Researcher: The target is ribonuclease PH from Cryobacterium, possibly just one domain of it. The site mixes charged and greasy side chains along its strands with a polar loop, so a binder must cover the greasy parts while replacing the hydrogen bonds that water supplies to the rest. Our binder is a nanobody, numbered sequentially rather than by an antibody scheme.

Target: MNKRAVLKKIRDAAKARGLDYREVELTNHTGIVVGETRSTIGRHSEVAEGTARAFYKQFEKELGKGWWR

Starting nanobody: QVQLVESGGGLVQAGGSLRLSCAASGNSFIAMEVGWYRQTPGSQRELVATIEWQGNGYAGNTNYVDSVKGRFTISGDNAKNTVYLQMSSLKPEDTAVYYCNLLLYNRRTRRFEHYWGQGTQVTVSS

A model of the two together, with the target as the first chain:
């Protein structure tokens, strides 16, 4: 999957709920904050489907259970 | 306001060990990454090690400069808001003031911000 598409999906969902979405470059990864939840994603343009699903799931407290479906 | 306090420095003989601590206090922030840096007089601060925070604490990816790989270990204790640098097989060239840096998201200002500790001296005698 395309990393930009994964991040866009999260950003759009955050916007729909009035939550902040912010990015920052860390030493090894891209850091992501949605509301009060943080996570990281690799810098490569391709993201495995299982990795994307695990990444989406980390934001369930902010975006709702199963929000990416 | 966020404050960082380093501790654990001191005088040690070559081949010895020290553990540095960087304790963060304050609220309304989300920790993203901690780095240890060191500086000798007349030189710029140089990176030593970093640890990225991952969902459930400081169990994230680490990075080390080549000169300390295999000798230094960075780790975190999320419950204590503390990051450690375990230094082993110390050499005289490791003598420096060690600083921690916290990259955080400040929930009040809505900005990513860097904070530095005051520094702790490590002196390794031959």
């Amino acid at each position: 999957m395309n990393k930009r598409a994964v991040l866009k999906k999260i950003r759009d969902a955050a916007k729909a709920r009035g939550l902040d979405y912010r990015e920052v470059e860390l030493t090894n990864h891209t850091g992501i904050v949605v509301g009060e939840t943080r996570s990281t994603i690799g810098r490569h343009s391709e993201v495995a489907e299982g990795t994307a699903r695990a990444f989406y799931k980390q934001f369930e407290k902010e975006l709702g259970k199963g929000w990416w479906r | 306001q966020v404050q960082l306090v380093e501790s654990g420095g001191g005088l040690v003989q070559a081949g010895g060990s020290l553990r540095l601590s960087c304790a963060a206090s304050g609220n309304s922030f989300i920790a993203m990454e901690v780095g240890w840096y060191r500086q000798t007089p007349g030189s710029q601060r140089e990176l030593v090690a970093t640890i990225e925070w991952q969902g459930n604490g400081y169990a994230g990816n680490t990075n080390y400069v080549d000169s300390v790989k295999g000798r230094f270990t960075i780790s975190g204790d999320n419950a204590k808001n503390t990051v450690y640098l375990q230094m082993s097989s110390l050499k005289p060239e490791d003598t420096a003031v060690y600083y921690c840096n916290l990259l955080l998201y400040n929930r009040r200002t809505r900005r990513f911000e860097h904070y530095w500790g005051q520094g702790t001296q490590v002196t390794v005698s031959s």

Modeller: Every structure and change in binding here is computed, not measured. Each variant is compared with its parent, the best design so far.

Researcher: In the binder, CDR1's A31 hydrogen-bonds through its backbone to target R38, and CDR2's Q54 bonds to target T40. Will the target be bound less tightly after A31M and Q54G?

Modeller: Yes, far less tightly, by prediction. No reliable pose emerges. Glycine cannot make a side-chain bond and methionine may crowd the interface, but their effects cannot be separated.

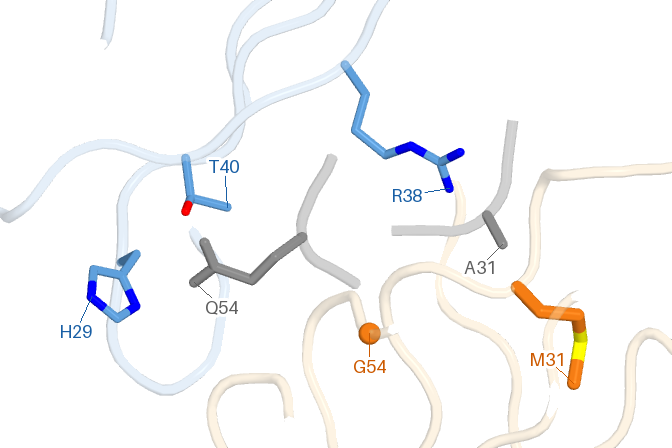
Q54G and A31M overlaid on the parent's pose, with old side chains gray, new ones orange and target H29, R38 and T40 blue. These views use one predicted model apiece and draw its polar contacts as dashes; the description keeps to bonds found in a majority of the models.

Researcher: CDR2's G55 grazes target R38, while CDR3's F112 lies against target R22, E23, V24 and V33. Do G55K and F112K weaken or strengthen the grip?

Modeller: They weaken the predicted grip greatly. K55 reaches target Q58. K112 bonds to the target's E25 backbone but keeps only V24 of its old partners, and binder E52 loses some loop bonds. Lysine probably covers the valines poorly.

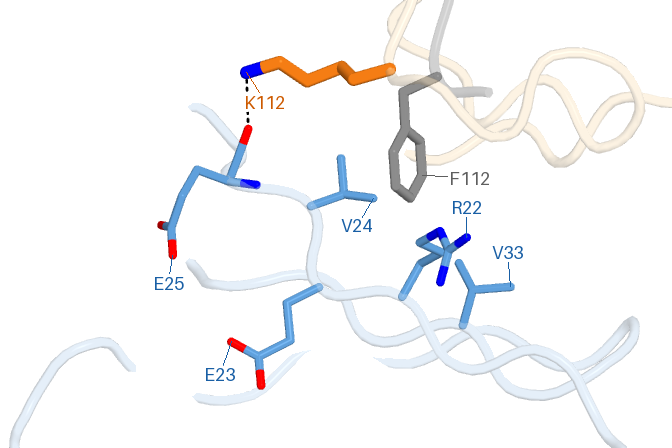
F112K beside target R22, E23, V24, E25 and V33.

Researcher: CDR2's E52 rests on target L26 and bonds to the backbone of loop residues T27, N28 and H29, plus the H29 side chain. Is E52W, with A31E at the R38 contact, worth pursuing?

Modeller: No, predicted binding is far worse. E31 keeps the backbone bond, but W52 merely leans on target H29 and T40. A carboxylate can accept several hydrogen bonds at once, which an indole cannot.

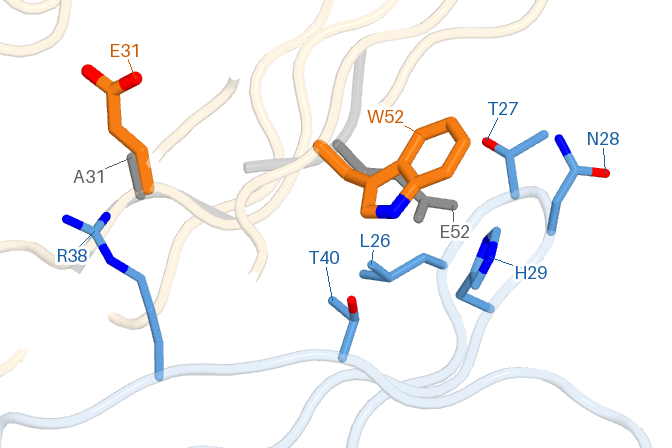
E52W and A31E with target L26 to H29, R38 and T40.

Researcher: CDR3's Y105 bonds to target D20 and covers R22 and V33. Claim: Y105H, with E52H at the loop, beats the parent. Agree or disagree?

Modeller: Disagree; the model rates it far worse. H52 touches target L26, H29 and T40 without hydrogen bonds, and H105 keeps only V33. New backbone bonds from binder G55 apparently cannot compensate.

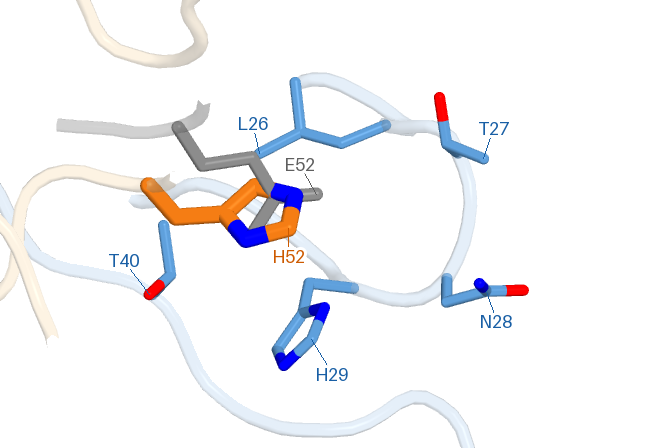
E52H among target L26 to H29 and T40.

Researcher: CDR2's T50 just brushes target T27, as CDR3's L103 does V24 and L26. Will binding be looser after T50S and L103P?

Modeller: Yes, much looser in the prediction, with no dependable pose. Such light contacts don't explain that. Proline may distort the base of CDR3.

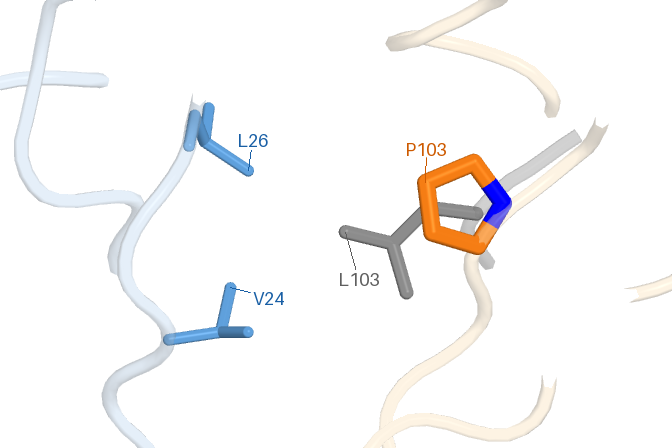
L103P overlaid on the parent's pose near target V24 and L26.

Researcher: CDR3's R110 forms a salt bridge with target D20 and a backbone bond to R22. Does R110K, with Q54R at the T40 contact, weaken or strengthen the grip?

Modeller: It weakens the modelled grip. K110 keeps the bridge but loses the R22 bond, R54 only skims target R38 and T40, and binder E52 loses some loop bonds. Keeping the charge at 110 seems insufficient to offset these losses.

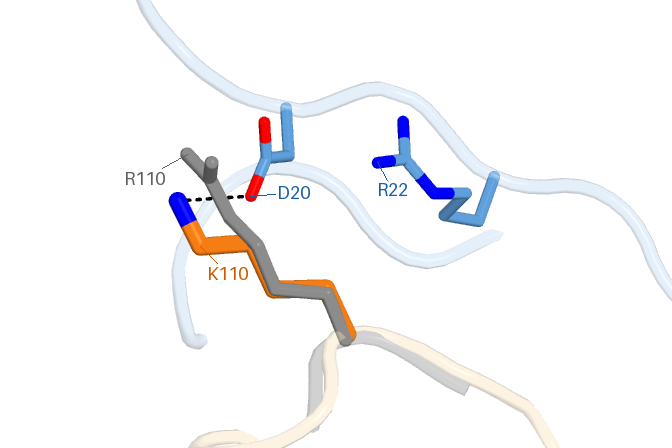
R110K beside target D20 and R22.

Researcher: CDR3's R107 makes a salt bridge with target E36. Is R107Q, with E52N at the loop, worth pursuing?

Modeller: No, computed binding is far poorer. Q107 hardly meets the target. N52 bonds to target H29 but not to the loop backbone, perhaps because it is shorter and uncharged.

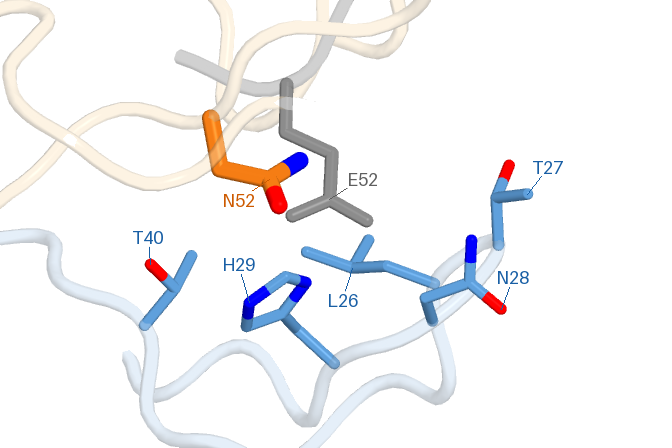
E52N among target L26 to H29 and T40.

Researcher: Claim: E52Y at the loop, with Y105K over target D20, R22 and V33, improves on the parent. Agree?

Modeller: Disagree; it is predicted to bind worse. Y52 salvages one bond, to the target's N28 backbone, and K105 only grazes R22. Tyrosine appears to be a partial substitute at best, and lysine leaves V33 without the ring's cover.

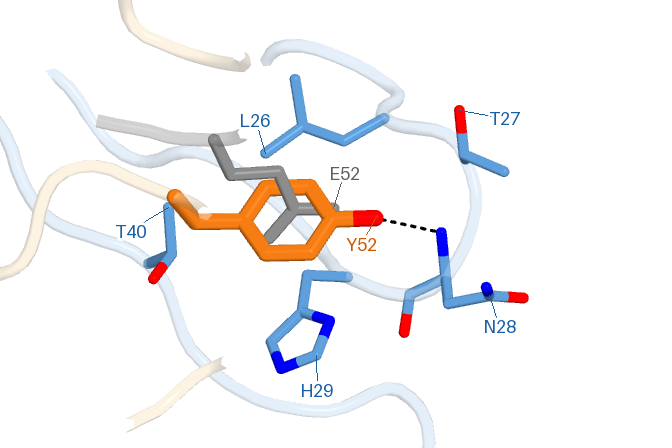
E52Y among target L26 to H29 and T40.

Researcher: CDR1's E33 rests on target L26 and T27, bonding to the latter's side chain and backbone. Will binding be looser after E33K and F112A, which removes the ring over target V24 and V33?

Modeller: Yes, far looser by prediction, and the pose is uncertain. Lysine swaps a hydrogen-bond acceptor for a donor, while alanine gives up most of a greasy contact. Either could be responsible.

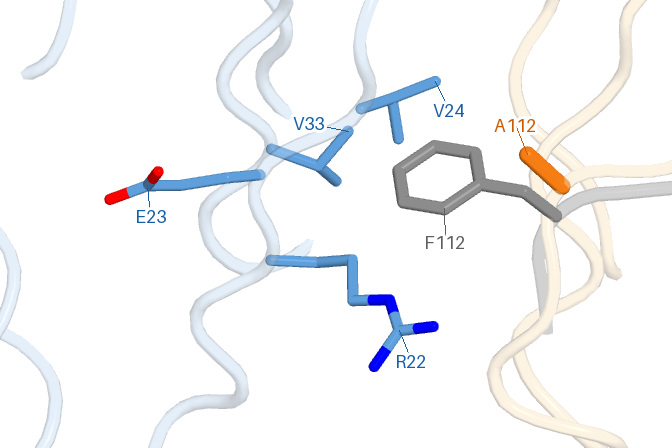
F112A beside target R22, E23, V24 and V33.

Researcher: Do E52L and Y105W, at the same loop and R22–V33 contacts, weaken or strengthen the grip?

Modeller: They sharply weaken the predicted grip, leaving no trustworthy pose. Leucine's side chain cannot hydrogen-bond to the loop, and tryptophan may be too bulky.

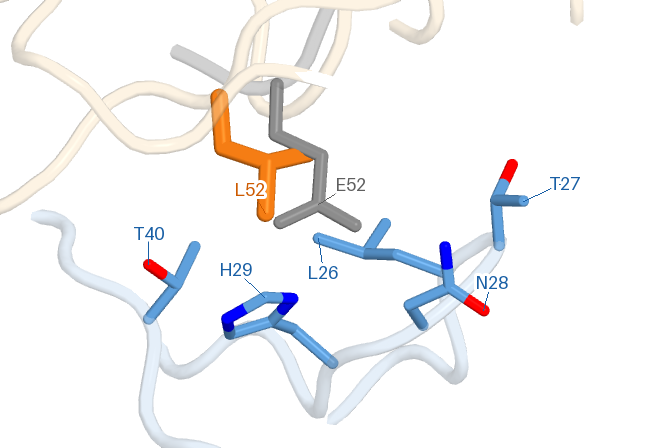
E52L among target L26 to H29 and T40.

Researcher: Q54 bonds to target T40, and G55 scarcely meets R38. Is Q54S with G55Y worth pursuing?

Modeller: Yes, it is predicted to bind better and becomes the parent. S54 bonds to both the side chain and backbone of target T40, and through its own backbone to R38. Y55 lies across target T37, S39 and the helix residue Q58. A short polar residue may let CDR2 sit close to the strand while the ring covers fresh surface, though the credit is shared.

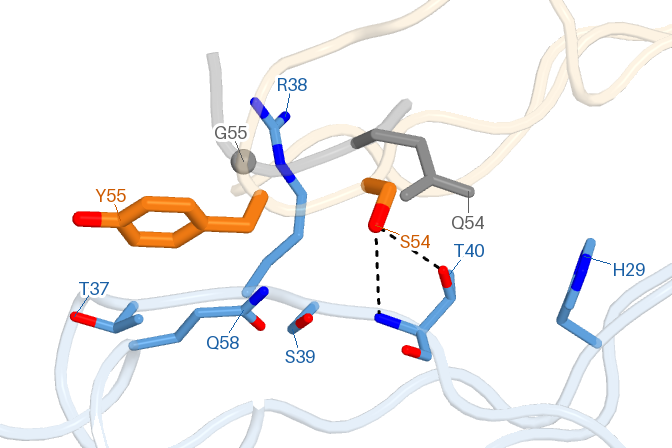
Q54S and G55Y with target H29, T37 to T40 and Q58.

Researcher: Claim: E33M at the target T27 bonds, with Y55S at that new ring contact, beats this parent. Agree?

Modeller: Disagree; modelled binding is far worse. M33 still touches target L26 and T27 but makes neither bond, although binder T50 gains one to T27. S55 loses nearly all the ring's contact. Filling E33's space is probably no substitute for its polarity.

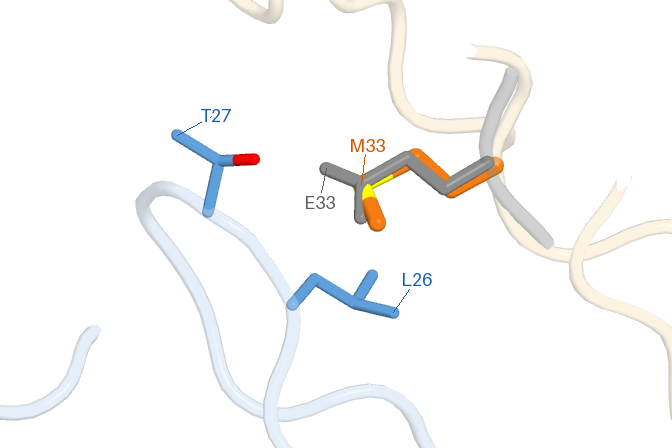
E33M beside target L26 and T27.

Researcher: Will the target be held less tightly after E52L at the loop and F112W over target R22 to V24 and V33?

Modeller: Yes, far less, the model says, with no settled pose. Leucine again removes the loop's acceptor, so this says little about tryptophan alone.

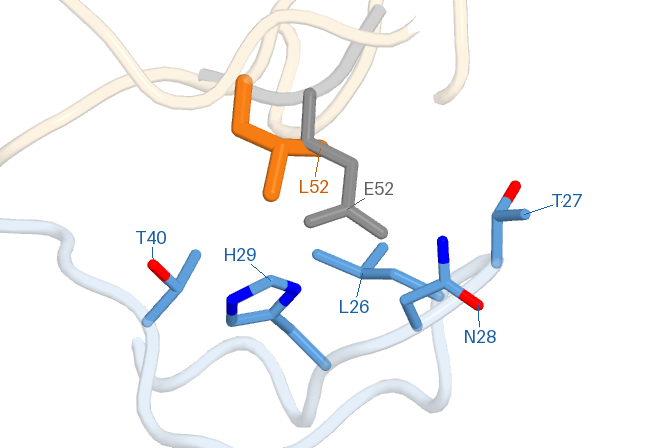
E52L, from the variant with F112W, near target L26 to H29 and T40.

Researcher: Do E33Y and S54W, replacing the binder's partners for target T27 and T40, weaken or strengthen the grip?

Modeller: They weaken it greatly in the prediction, and no convincing pose remains. Both put large rings where smaller polar groups made close bonds, so crowding is plausible.

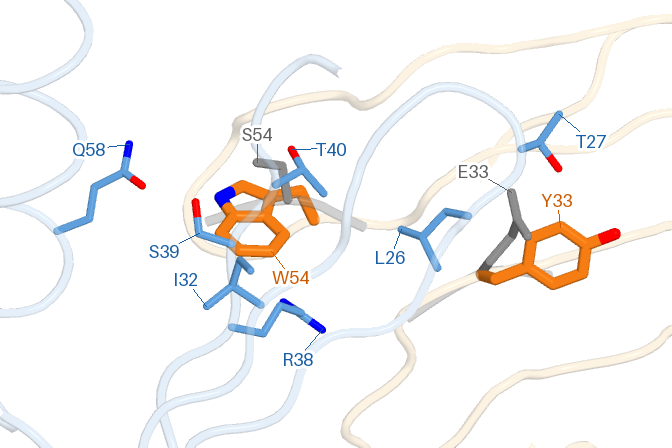
S54W and E33Y overlaid on the parent's pose, with target L26, T27, I32, R38 to T40 and Q58.

Researcher: CDR1's M32 nestles against target G31, V33 and R38. Is M32W, with S54I at the T40 bonds, worth pursuing?

Modeller: No, expected binding is far worse. W32 adds target L26, but I54 has no stable contact, and binder I30, A31 and W53 each lose one. The missing hydroxyl or the extra bulk may unseat this edge.

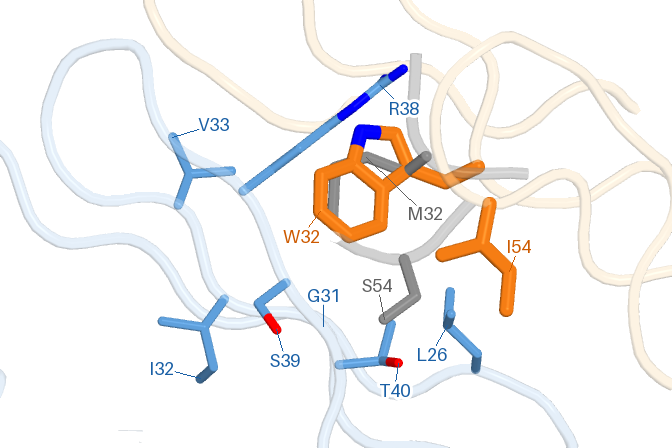
M32W and S54I with target L26, G31 to V33 and R38 to T40.

Researcher: CDR1's I30 touches target E36 and R38, and R107 pairs with E36. Claim: I30L with R107L beats the parent. Agree?

Modeller: Agree, predicted binding improves, and both edits carry forward. L30 also reaches target V33, while L107 stays against E36 without the salt bridge. An exposed ion pair competes with water and may contribute little, so better nonpolar packing could outweigh it. Neither edit is isolated.

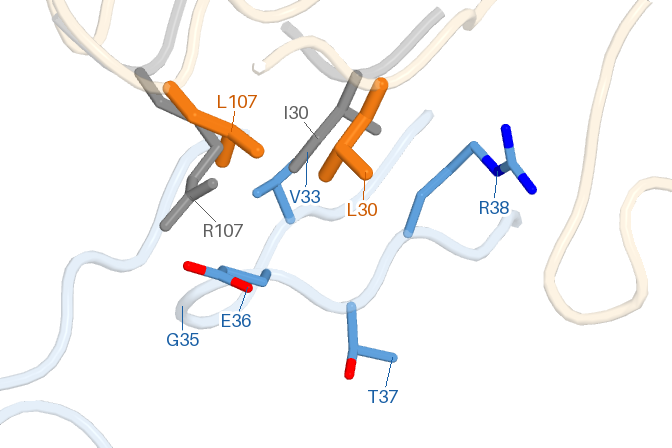
I30L and R107L with target V33 and G35 to R38.

Researcher: CDR2's W53 leans on target R38, and Y105 still bonds to D20 while covering R22 and V33. Will binding be looser after W53L and Y105F?

Modeller: No, tighter by prediction, making this the parent. L53 keeps R38, and F105 keeps R22 and V33 while giving up the D20 bond. The ring seems to matter more than the hydroxyl, but the contacts don't explain the gain.

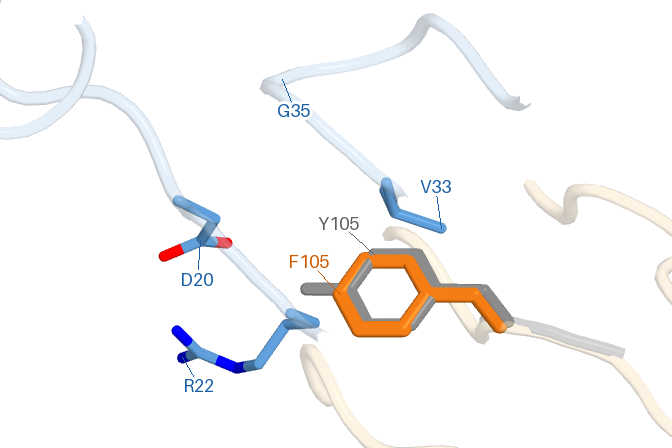
Y105F with target D20, R22, V33 and G35.

Researcher: M32 covers target G31, V33 and R38, and R110 bridges to D20 while sitting near the like-charged R22. Do M32D and R110Y weaken or strengthen the grip?

Modeller: They weaken the computed grip greatly, with no credible pose. Aspartate puts a charge against a greasy patch, and tyrosine cannot form the salt bridge. Either may be costly.

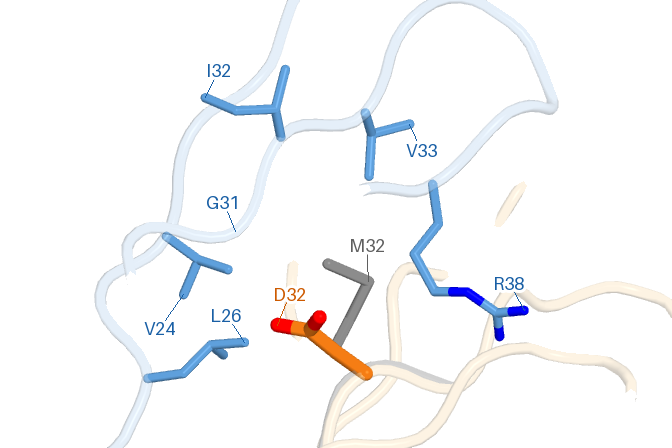
M32D overlaid on the parent's pose, with target V24, L26, G31 to V33 and R38.

Researcher: Which design is best overall?

Modeller: The one carrying I30L, W53L, Q54S, G55Y, Y105F and R107L. It is predicted to bind far better than the start, with a confidently modelled interface.

Final nanobody: QVQLVESGGGLVQAGGSLRLSCAASGNSFLAMEVGWYRQTPGSQRELVATIELSYNGYAGNTNYVDSVKGRFTISGDNAKNTVYLQMSSLKPEDTAVYYCNLLLFNLRTRRFEHYWGQGTQVTVSS

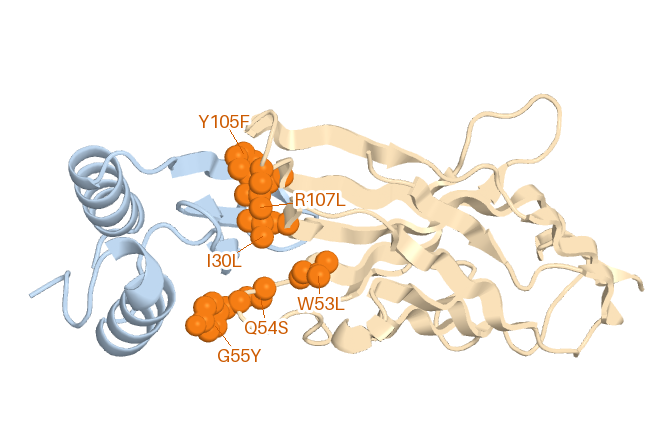
The final complex, with the target pale blue, the binder pale orange and the changed side chains as orange spheres.

Researcher: What does this target want from a binder?

Modeller: Edits came in pairs, so single-position lessons are inferences. The predictions favor glutamates at binder 33 and 52, hydrogen-bonding to the target's T27–H29 loop; every variant replacing either fared worse. They favor nonpolar cover for target V24, V33 and their neighbours, from binder L30, M32, F105 and F112. Along the target's T37–T40 strand, they favor a small hydroxyl at binder 54 and tyrosine at 55 reaching Q58, with A31's backbone and L53 meeting R38. Binder R110 keeps its salt bridge to target D20, whereas leucine serves at 107 and the hydroxyl at 105 is dispensable.

The predictions argue against bulk at binder 54, charge at 32, 105 or 112, proline at 103, and trading the loop's hydrogen bonds for mere contact.